# A helical minibinder against an isochorismatase-like protein

The target is a bacterial isochorismatase-like domain-containing protein, and the starting design is a 67-residue minibinder that lays two helices against it.

Target sequence: MKALLVIDMEQGFLATKRPPRNNLQAEKKIQQLLSAFRQKHESIIHIQHVSLDPSSAFYYPQGYAFMTDFSPLEDEIVFQKQVNSAFIGTDLADYLKKQKINELILVGLTLPHCVSTTARMAGNLGFRTTVISDATASYALQDVNGHWLDAETIHQCHLAALNEEFAQIMTTEQFLNYFASSNNQL

Starting design: MEEIIRQIEQTIRQIRQVLRYMAEGNVTPASAKQLILLFIQLHNLIVDLEEEIRNGGGFSSRRRRRR

Backbone model:
């Protein structure tokens, strides 16, 4: 069975000043995937990053509140994490095993940090992992010398490092075409 | 004020979900921590609601999350 893993769609990303982001339509793409999974009654799991550090963008309650339109439905389980991997300090791995989920579809923020860390760990744990390239996003980052790397460069480098080693990379459209054809076989 | 109430409702839904998960035999250090964090979140949202009511729900006040 498969699950959509929605990572860190939280107000902390909106409430703090941040460098430029790529994939400005990522929220819309995630909503398309949420809608498709809900229509087929497939599993949706939300990951919420929580910090008890007052200086963190993800500090209570506004920092880790879900973004508008990303509030989980009652039947969509939430796991709270305090580090980059959704598997550390959570029951996620045990939950996936109990539910017979062996395929994970990863969306959310950010690709170079929480998404990539979770994808790498999922691959190492033996899950069939897909990262949706246009339903994830990256911010521009500074290199060790303080020079800015643009968000698209960061994004493509991290997708390249994940590809075939830890995860399959798909666009939202590619996944939805695959998802529609595979689930019509009831 | 509507946003604070919405966040309170969402937090209560998450608390109920964690309790149901625990009742199904999943009482773990992780589920217990998640419950603690959700009660901290709920408490702070209620404090924010009280502050909003005291200020008449107007545009004059910043949120008071940490003094």
């Amino acid at each position: 069975m498969k699950a959509l893993l929605v990572i860190d769609m939280e107000q902390g990303f909106l409430a703090t000043k941040r460098p430029p982001r790529n994939n400005l339509q990522a929220e819309k793409k995630i909503q398309q995937l949420l809608s498709a999974f809900r229509q087929k009654h497939e599993s949706i799991i939300h990951i919420q990053h929580v910090s008890l550090d007052p200086s963190s963008a993800f500090y209570y309650p506004q920092g880790y509140a879900f973004m508008t339109d990303f509030s989980p439905l009652e039947d969509e389980i939430v796991f709270q994490k305090q580090v980059n991997s959704a598997f550390i300090g959570t029951d996620l791995a045990d939950y996936l095993k109990k539910q017979k989920i062996n395929e994970l579809i990863l969306v959310g923020l950010t690709l170079p940090h929480c998404v990539s860390t979770t994808a790498r760990m999922a691959g190492n744990l033996g899950f069939r992992t897909t990262v949706i390239s246009d339903a994830t996003a990256s911010y521009a980052l500074q290199d060790v010398n303080g020079h800015w790397l643009d968000a698209e460069t960061i994004h493509q480098c991290h997708l390249a490092a994940l590809n075939e080693e830890f995860a399959q990379i798909m666009t939202t459209e590619q996944f939805l075409n695959y998802f529609a054809s595979s689930n019509n076989q009831l | 004020m509507e946003e604070i109430i919405r966040q309170i409702e969402q937090t209560i839904r998450q608390i109920r979900q964690v309790l149901r998960y625990m009742a199904e035999g999943n009482v773990t250090p992780a589920s217990a921590k998640q419950l603690i964090l959700l009660f901290i979140q709920l408490h702070n949202l209620i404090v924010d609601l009280e502050e909003e009511i005291r200020n008449g729900g107007g545009f004059s006040s910043r949120r008071r999350r940490r003094r």

All structures and binding effects here are model predictions, so experiments might show otherwise.

Along helix 1, binder R6, Q14 and Y21 hydrogen bond to target S71, Q48 and D91, respectively, while binder Q17 bonds to the backbone of target E74, E76 and V78. Binder T28, in the connecting loop, also engages target D91. Helix 2 runs back from target T90, past V78, Q80 and L52, to the target loop carrying Y60, P61 and Y64. Each candidate is a mutation of the best design so far, called the reference.

## The end of helix 1 and the middle of helix 2

E24R reverses a charge at the end of binder helix 1, where the glutamate only grazes target K98. The candidate's predicted affinity is lower than the reference's, and E24 stays. The arginine finds no steady partner. Binder Q10 gains contact with target P72, but binder Q17 and Y21 both lose their packing against target I77. That loss, or a positive charge near target K98, may explain the drop.

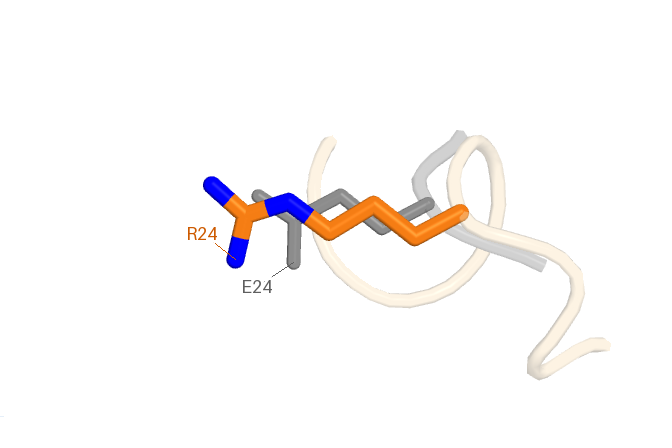
E24R, with the old side chain gray and the new one orange; target residues, otherwise blue, are too distant to be drawn. Here and below, any dashes link polar atoms that lie close in one sampled model; a bond that most other predictions lack is treated as absent in the text.

L37I moves the branch point of a helix 2 side chain that rests against target V50 and L52. Modelled affinity is similar, so leucine is retained. The isoleucine only brushes target V50, Y64, Q80 and Q82, while binder Q14 loses contact with target V78 and binder D48 its bond to target Q62. These thinner contacts do not explain the unchanged result.

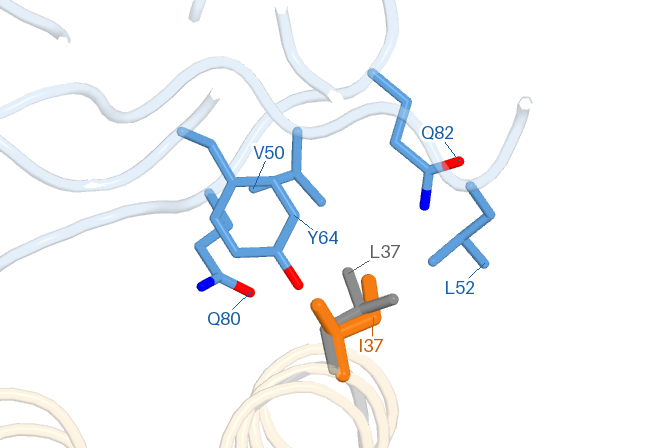
L37I among target V50, L52, Y64, Q80 and Q82.

## The glutamines of helix 1

Q7R puts a longer, charged side chain early in helix 1, where the glutamine lies against target A65. Relative to the reference, it is predicted to bind worse and is set aside. The candidate cannot be placed reliably on the target, so its contacts are unknown. Arginine may be too long for this spot.

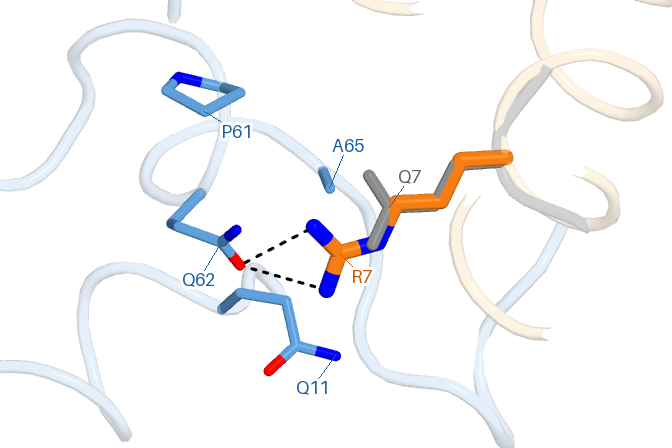
Q7R with target Q11, P61, Q62 and A65.

Q14F substitutes an aromatic ring for the mid-helix amide that hydrogen bonds to target Q48 and touches target V78. Computed affinity falls below that of the reference, which keeps Q14. No dependable bound arrangement emerges. Phenylalanine cannot replace the hydrogen bond, and its bulk may also fit poorly.

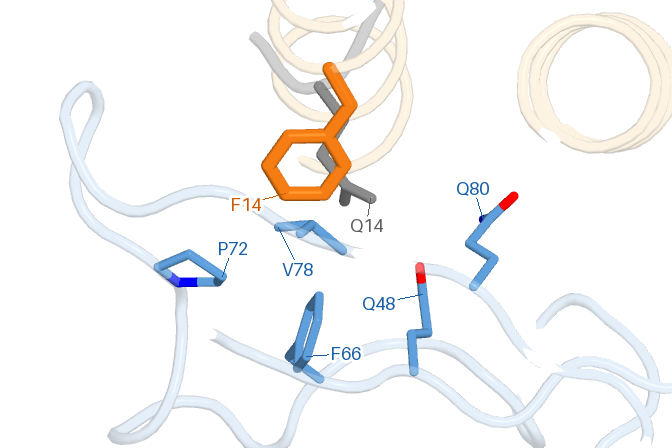
Q14F with target Q48, F66, P72, V78 and Q80.

## Polar side chains on both helices

N44W enlarges the helix 2 residue lying against target Y60 and P61. For this candidate, predicted affinity is about level with the reference, and the mutation is not adopted. Tryptophan touches the same target residues, suggesting that its extra surface finds little more to use.

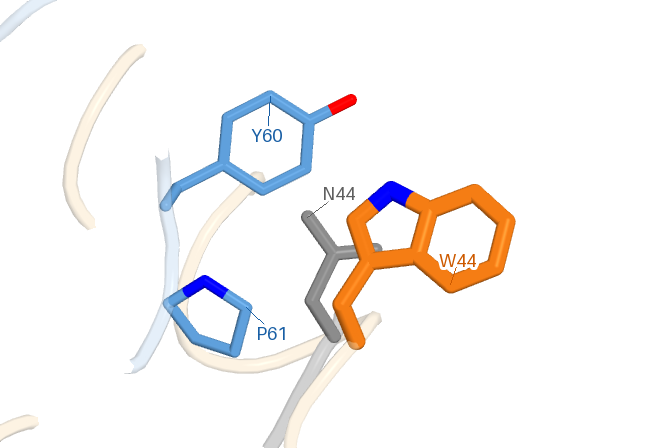
N44W beside target Y60 and P61.

R6S shortens a side chain near the start of helix 1 that hydrogen bonds to target S71. Relative to the reference, it is expected to bind about as well, and R6 remains. Serine makes no lasting contact. Binder Q34 gains packing against target F79, and binder D48 loses its bond to target Q62. The arginine's bond appears dispensable, perhaps because water readily replaces it.

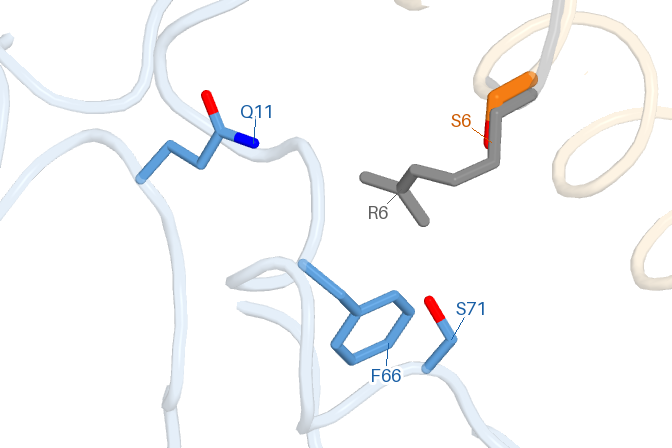
R6S with target Q11, F66 and S71.

Q34F places a ring in helix 2 where the glutamine bonds to the backbone of target V78 and leans on target Q80. Predicted affinity is far lower than the reference's, so Q34 stays. The candidate has no trustworthy bound structure. A plausible cause is that the ring covers a polar backbone group without offering it a hydrogen bond.

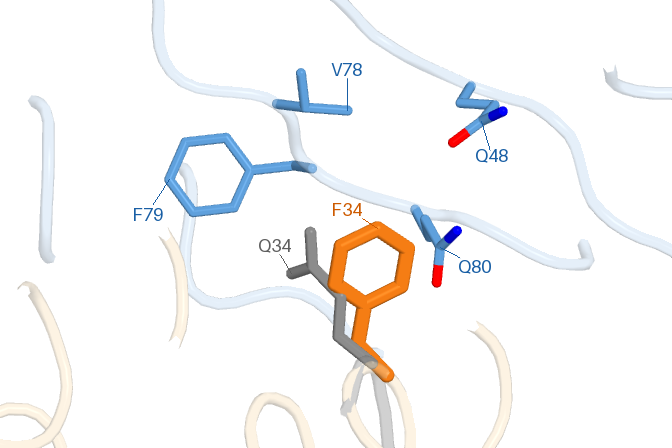
Q34F laid onto the earlier design's pose, with target Q48, V78, F79 and Q80.

## Around target P72, L52 and Q80

R13M replaces a helix 1 arginine that only skims target P72 with a flexible, uncharged side chain. Modelled affinity is higher, and this candidate becomes the reference. The methionine settles against target E74. Although glutamate is charged at its tip, its methylene groups offer nonpolar surface, which methionine may use better than arginine does.

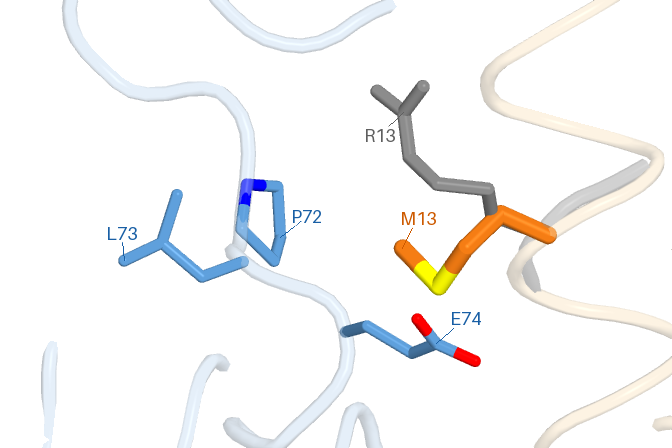
R13M beside target P72, L73 and E74.

L37E introduces a negative charge in the middle of helix 2, where the leucine now rests on target L52. Relative to the reference, it is predicted to bind far worse and is dropped. The glutamate makes only glancing contact with target V50, L52, Y64, Q80 and Q82, although binder M13 gains contact with target P72 and L73. Since isoleucine is tolerated with similarly light contacts, the likely cost is taking a charge out of water into a partly hydrophobic patch.

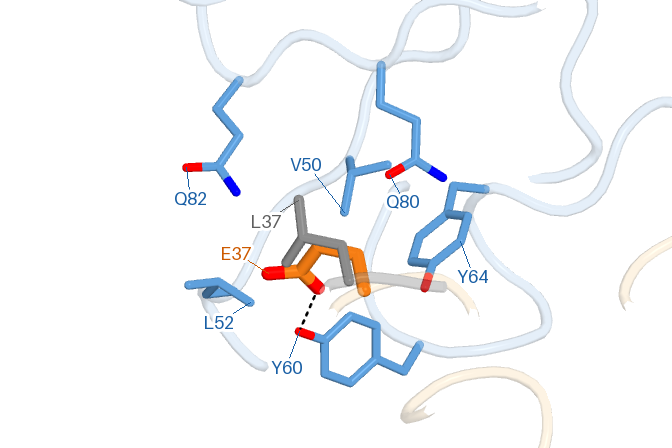
L37E among target V50, L52, Y60, Y64, Q80 and Q82.

Q34M exchanges the helix 2 glutamine for a nonpolar residue of similar length. In this reference, the glutamine bonds to the backbone of target V78 and touches target F79 and Q80. The candidate's computed affinity is far lower, and Q34 is kept. As with phenylalanine, its placement on the target is uncertain. Both a rigid ring and a flexible chain fare badly, which points to the missing amide more than to size.

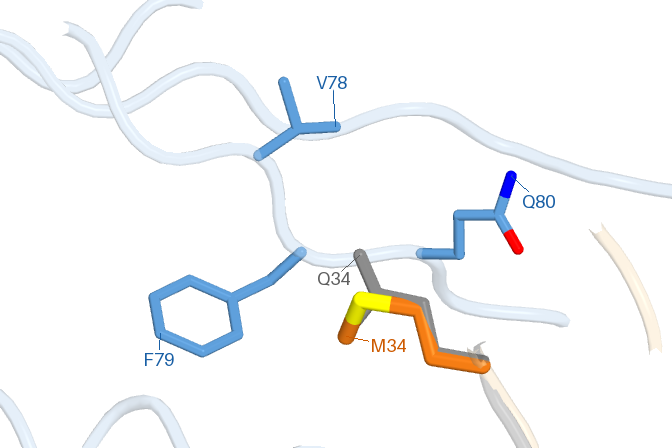
Q34M laid onto the earlier design's pose, with target V78, F79 and Q80.

## Facing target Y60 and P61

N44G removes the helix 2 side chain that now lies against target Y60. Predicted affinity rises, and the new reference carries both R13M and N44G. Glycine itself scarcely reaches target Y60 and P61, and the gains appear on helix 1: binder Q7 bonds to target Q62, while binder Q10 and M13 meet target S71 and P72, respectively. Glycine usually costs helix stability, but here the freed space may let the whole binder seat more closely.

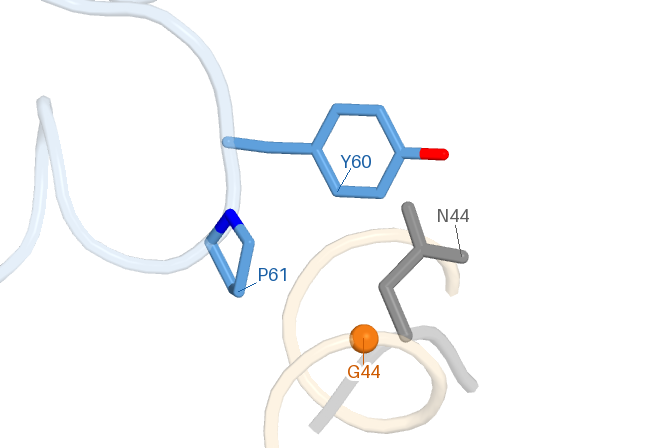
N44G beside target Y60 and P61.

G44W puts the largest side chain at that same position, where glycine has only faint contact with target Y60 and P61. Relative to the reference, it is expected to bind worse, so G44 stays. Tryptophan lies against both target residues, but binder I40 loses contact with target L52. This agrees with the earlier tie between tryptophan and asparagine, as either may prevent the seating that glycine allows.

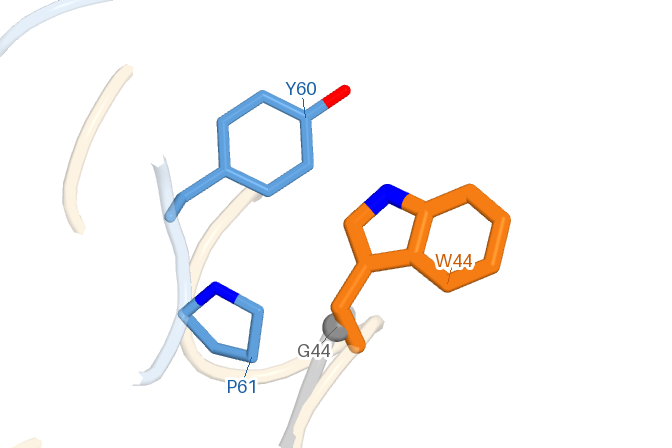
G44W beside target Y60 and P61.

## Hydrogen bonds along helix 1

Y21H shrinks the aromatic residue late in helix 1 that touches target I77 and D91 and hydrogen bonds to the latter. Modelled affinity is lower than the reference's, and tyrosine is retained. Histidine keeps only the contact with target I77. Binder Q10 loses its hold on target S71 and P72, and binder Q14 leaves target F66, although binder L38 gains contact with target Q80. Histidine is probably too short to reach the aspartate as the tyrosine hydroxyl does.

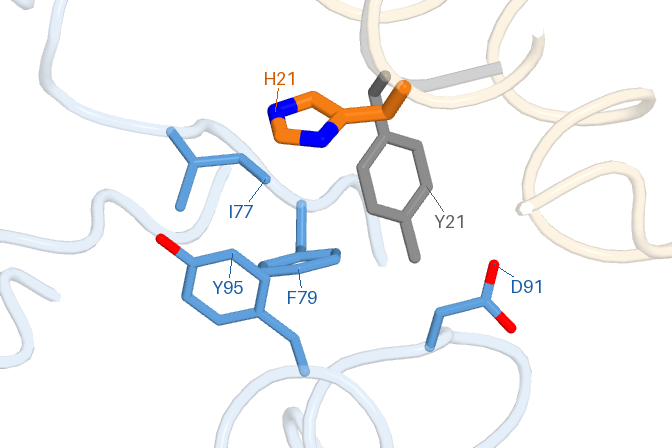
Y21H with target I77, F79, D91 and Y95.

Q10E turns a helix 1 amide into an acid, where the glutamine touches target S71 and bonds to the backbone of target P72. Predicted affinity is similar, and Q10 remains. The glutamate instead bonds to target S71 and lies against target F66, while binder Q14 loses contact with target V78. A carboxylate cannot donate to a backbone carbonyl but can accept from serine, so one bond may offset the other.

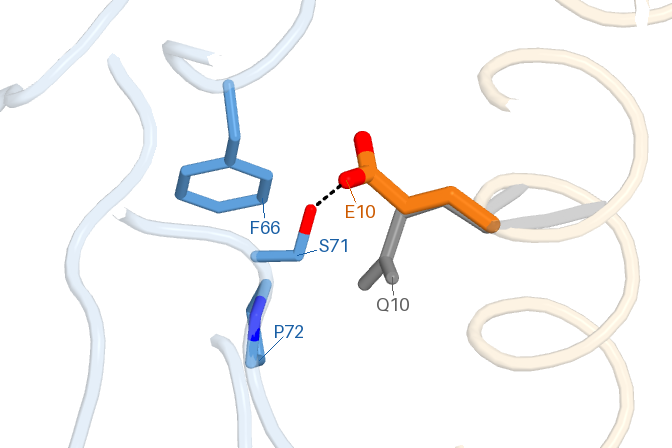
Q10E with target F66, S71 and P72.

## The binder's C-terminal region

E52A removes a charge late in helix 2, at a position with no persistent target contact. Relative to the reference, it is predicted to bind about equally and is not carried forward. Alanine also stays clear of the target, which likely explains the tie. Elsewhere, binder L38 gains contact with target Q80 and binder Q14 loses contact with target F66.

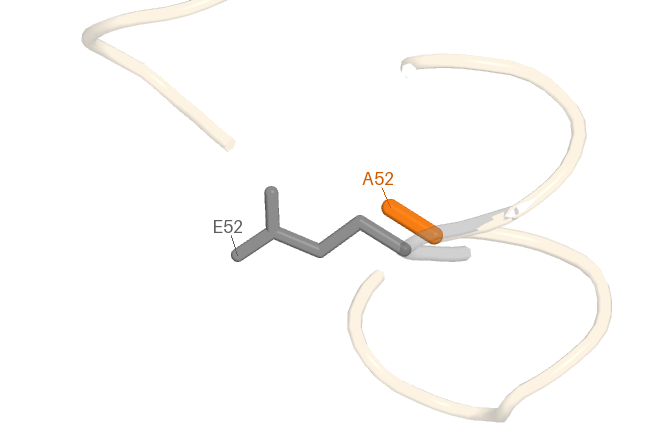
E52A, with no target residue near enough to draw.

F59W enlarges an aromatic residue in the loop after helix 2, where phenylalanine has no regular partner on the target. Computed affinity is essentially unchanged, and the reference stands. Tryptophan finds no partner either, presumably because this loop lies outside the interface.

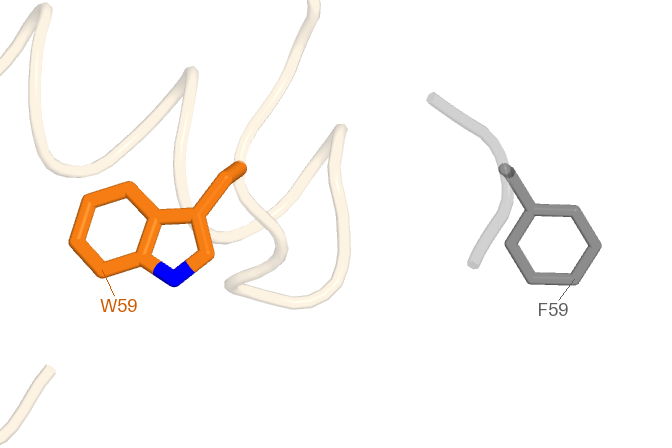
F59W, with the old binder laid onto the new pose and no target residue near enough to draw.

## The interface as a whole

The best design carries R13M and N44G. It is predicted to bind far better than the starting design, and its interface is modelled with confidence.

Final design: MEEIIRQIEQTIMQIRQVLRYMAEGNVTPASAKQLILLFIQLHGLIVDLEEEIRNGGGFSSRRRRRR

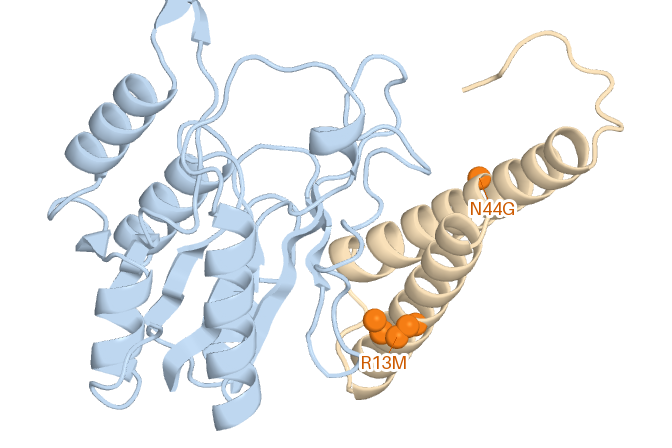
The final complex, with the target pale blue, the binder pale orange and the side chains that differ from the start as orange spheres.

The predictions favor a binder that meets the target's exposed backbone and polar side chains with amides. Binder Q34, bonded to the backbone of target V78 and Q80 in the final design, is the clearest case. Binder Q14 at target Q48 and binder Q7 near target Q62 and A65 are also preferred to the replacements tried. Binder Q17 makes similar backbone bonds but is untested.

Around these amides, the predictions favor tyrosine at binder position 21 to span target I77 and D91, leucine or isoleucine at 37 by target L52, methionine at 13 against target P72 and E74, and glycine at 44 opposite target Y60 and P61. Binder positions 6, 10, 52 and 59 tolerate the changes tried without gain. The binder substitutions they disfavor are nonpolar residues at 34 and an acid at 37 above all, followed by phenylalanine at 14, arginine at 7 or 24, histidine at 21 and restored bulk at 44.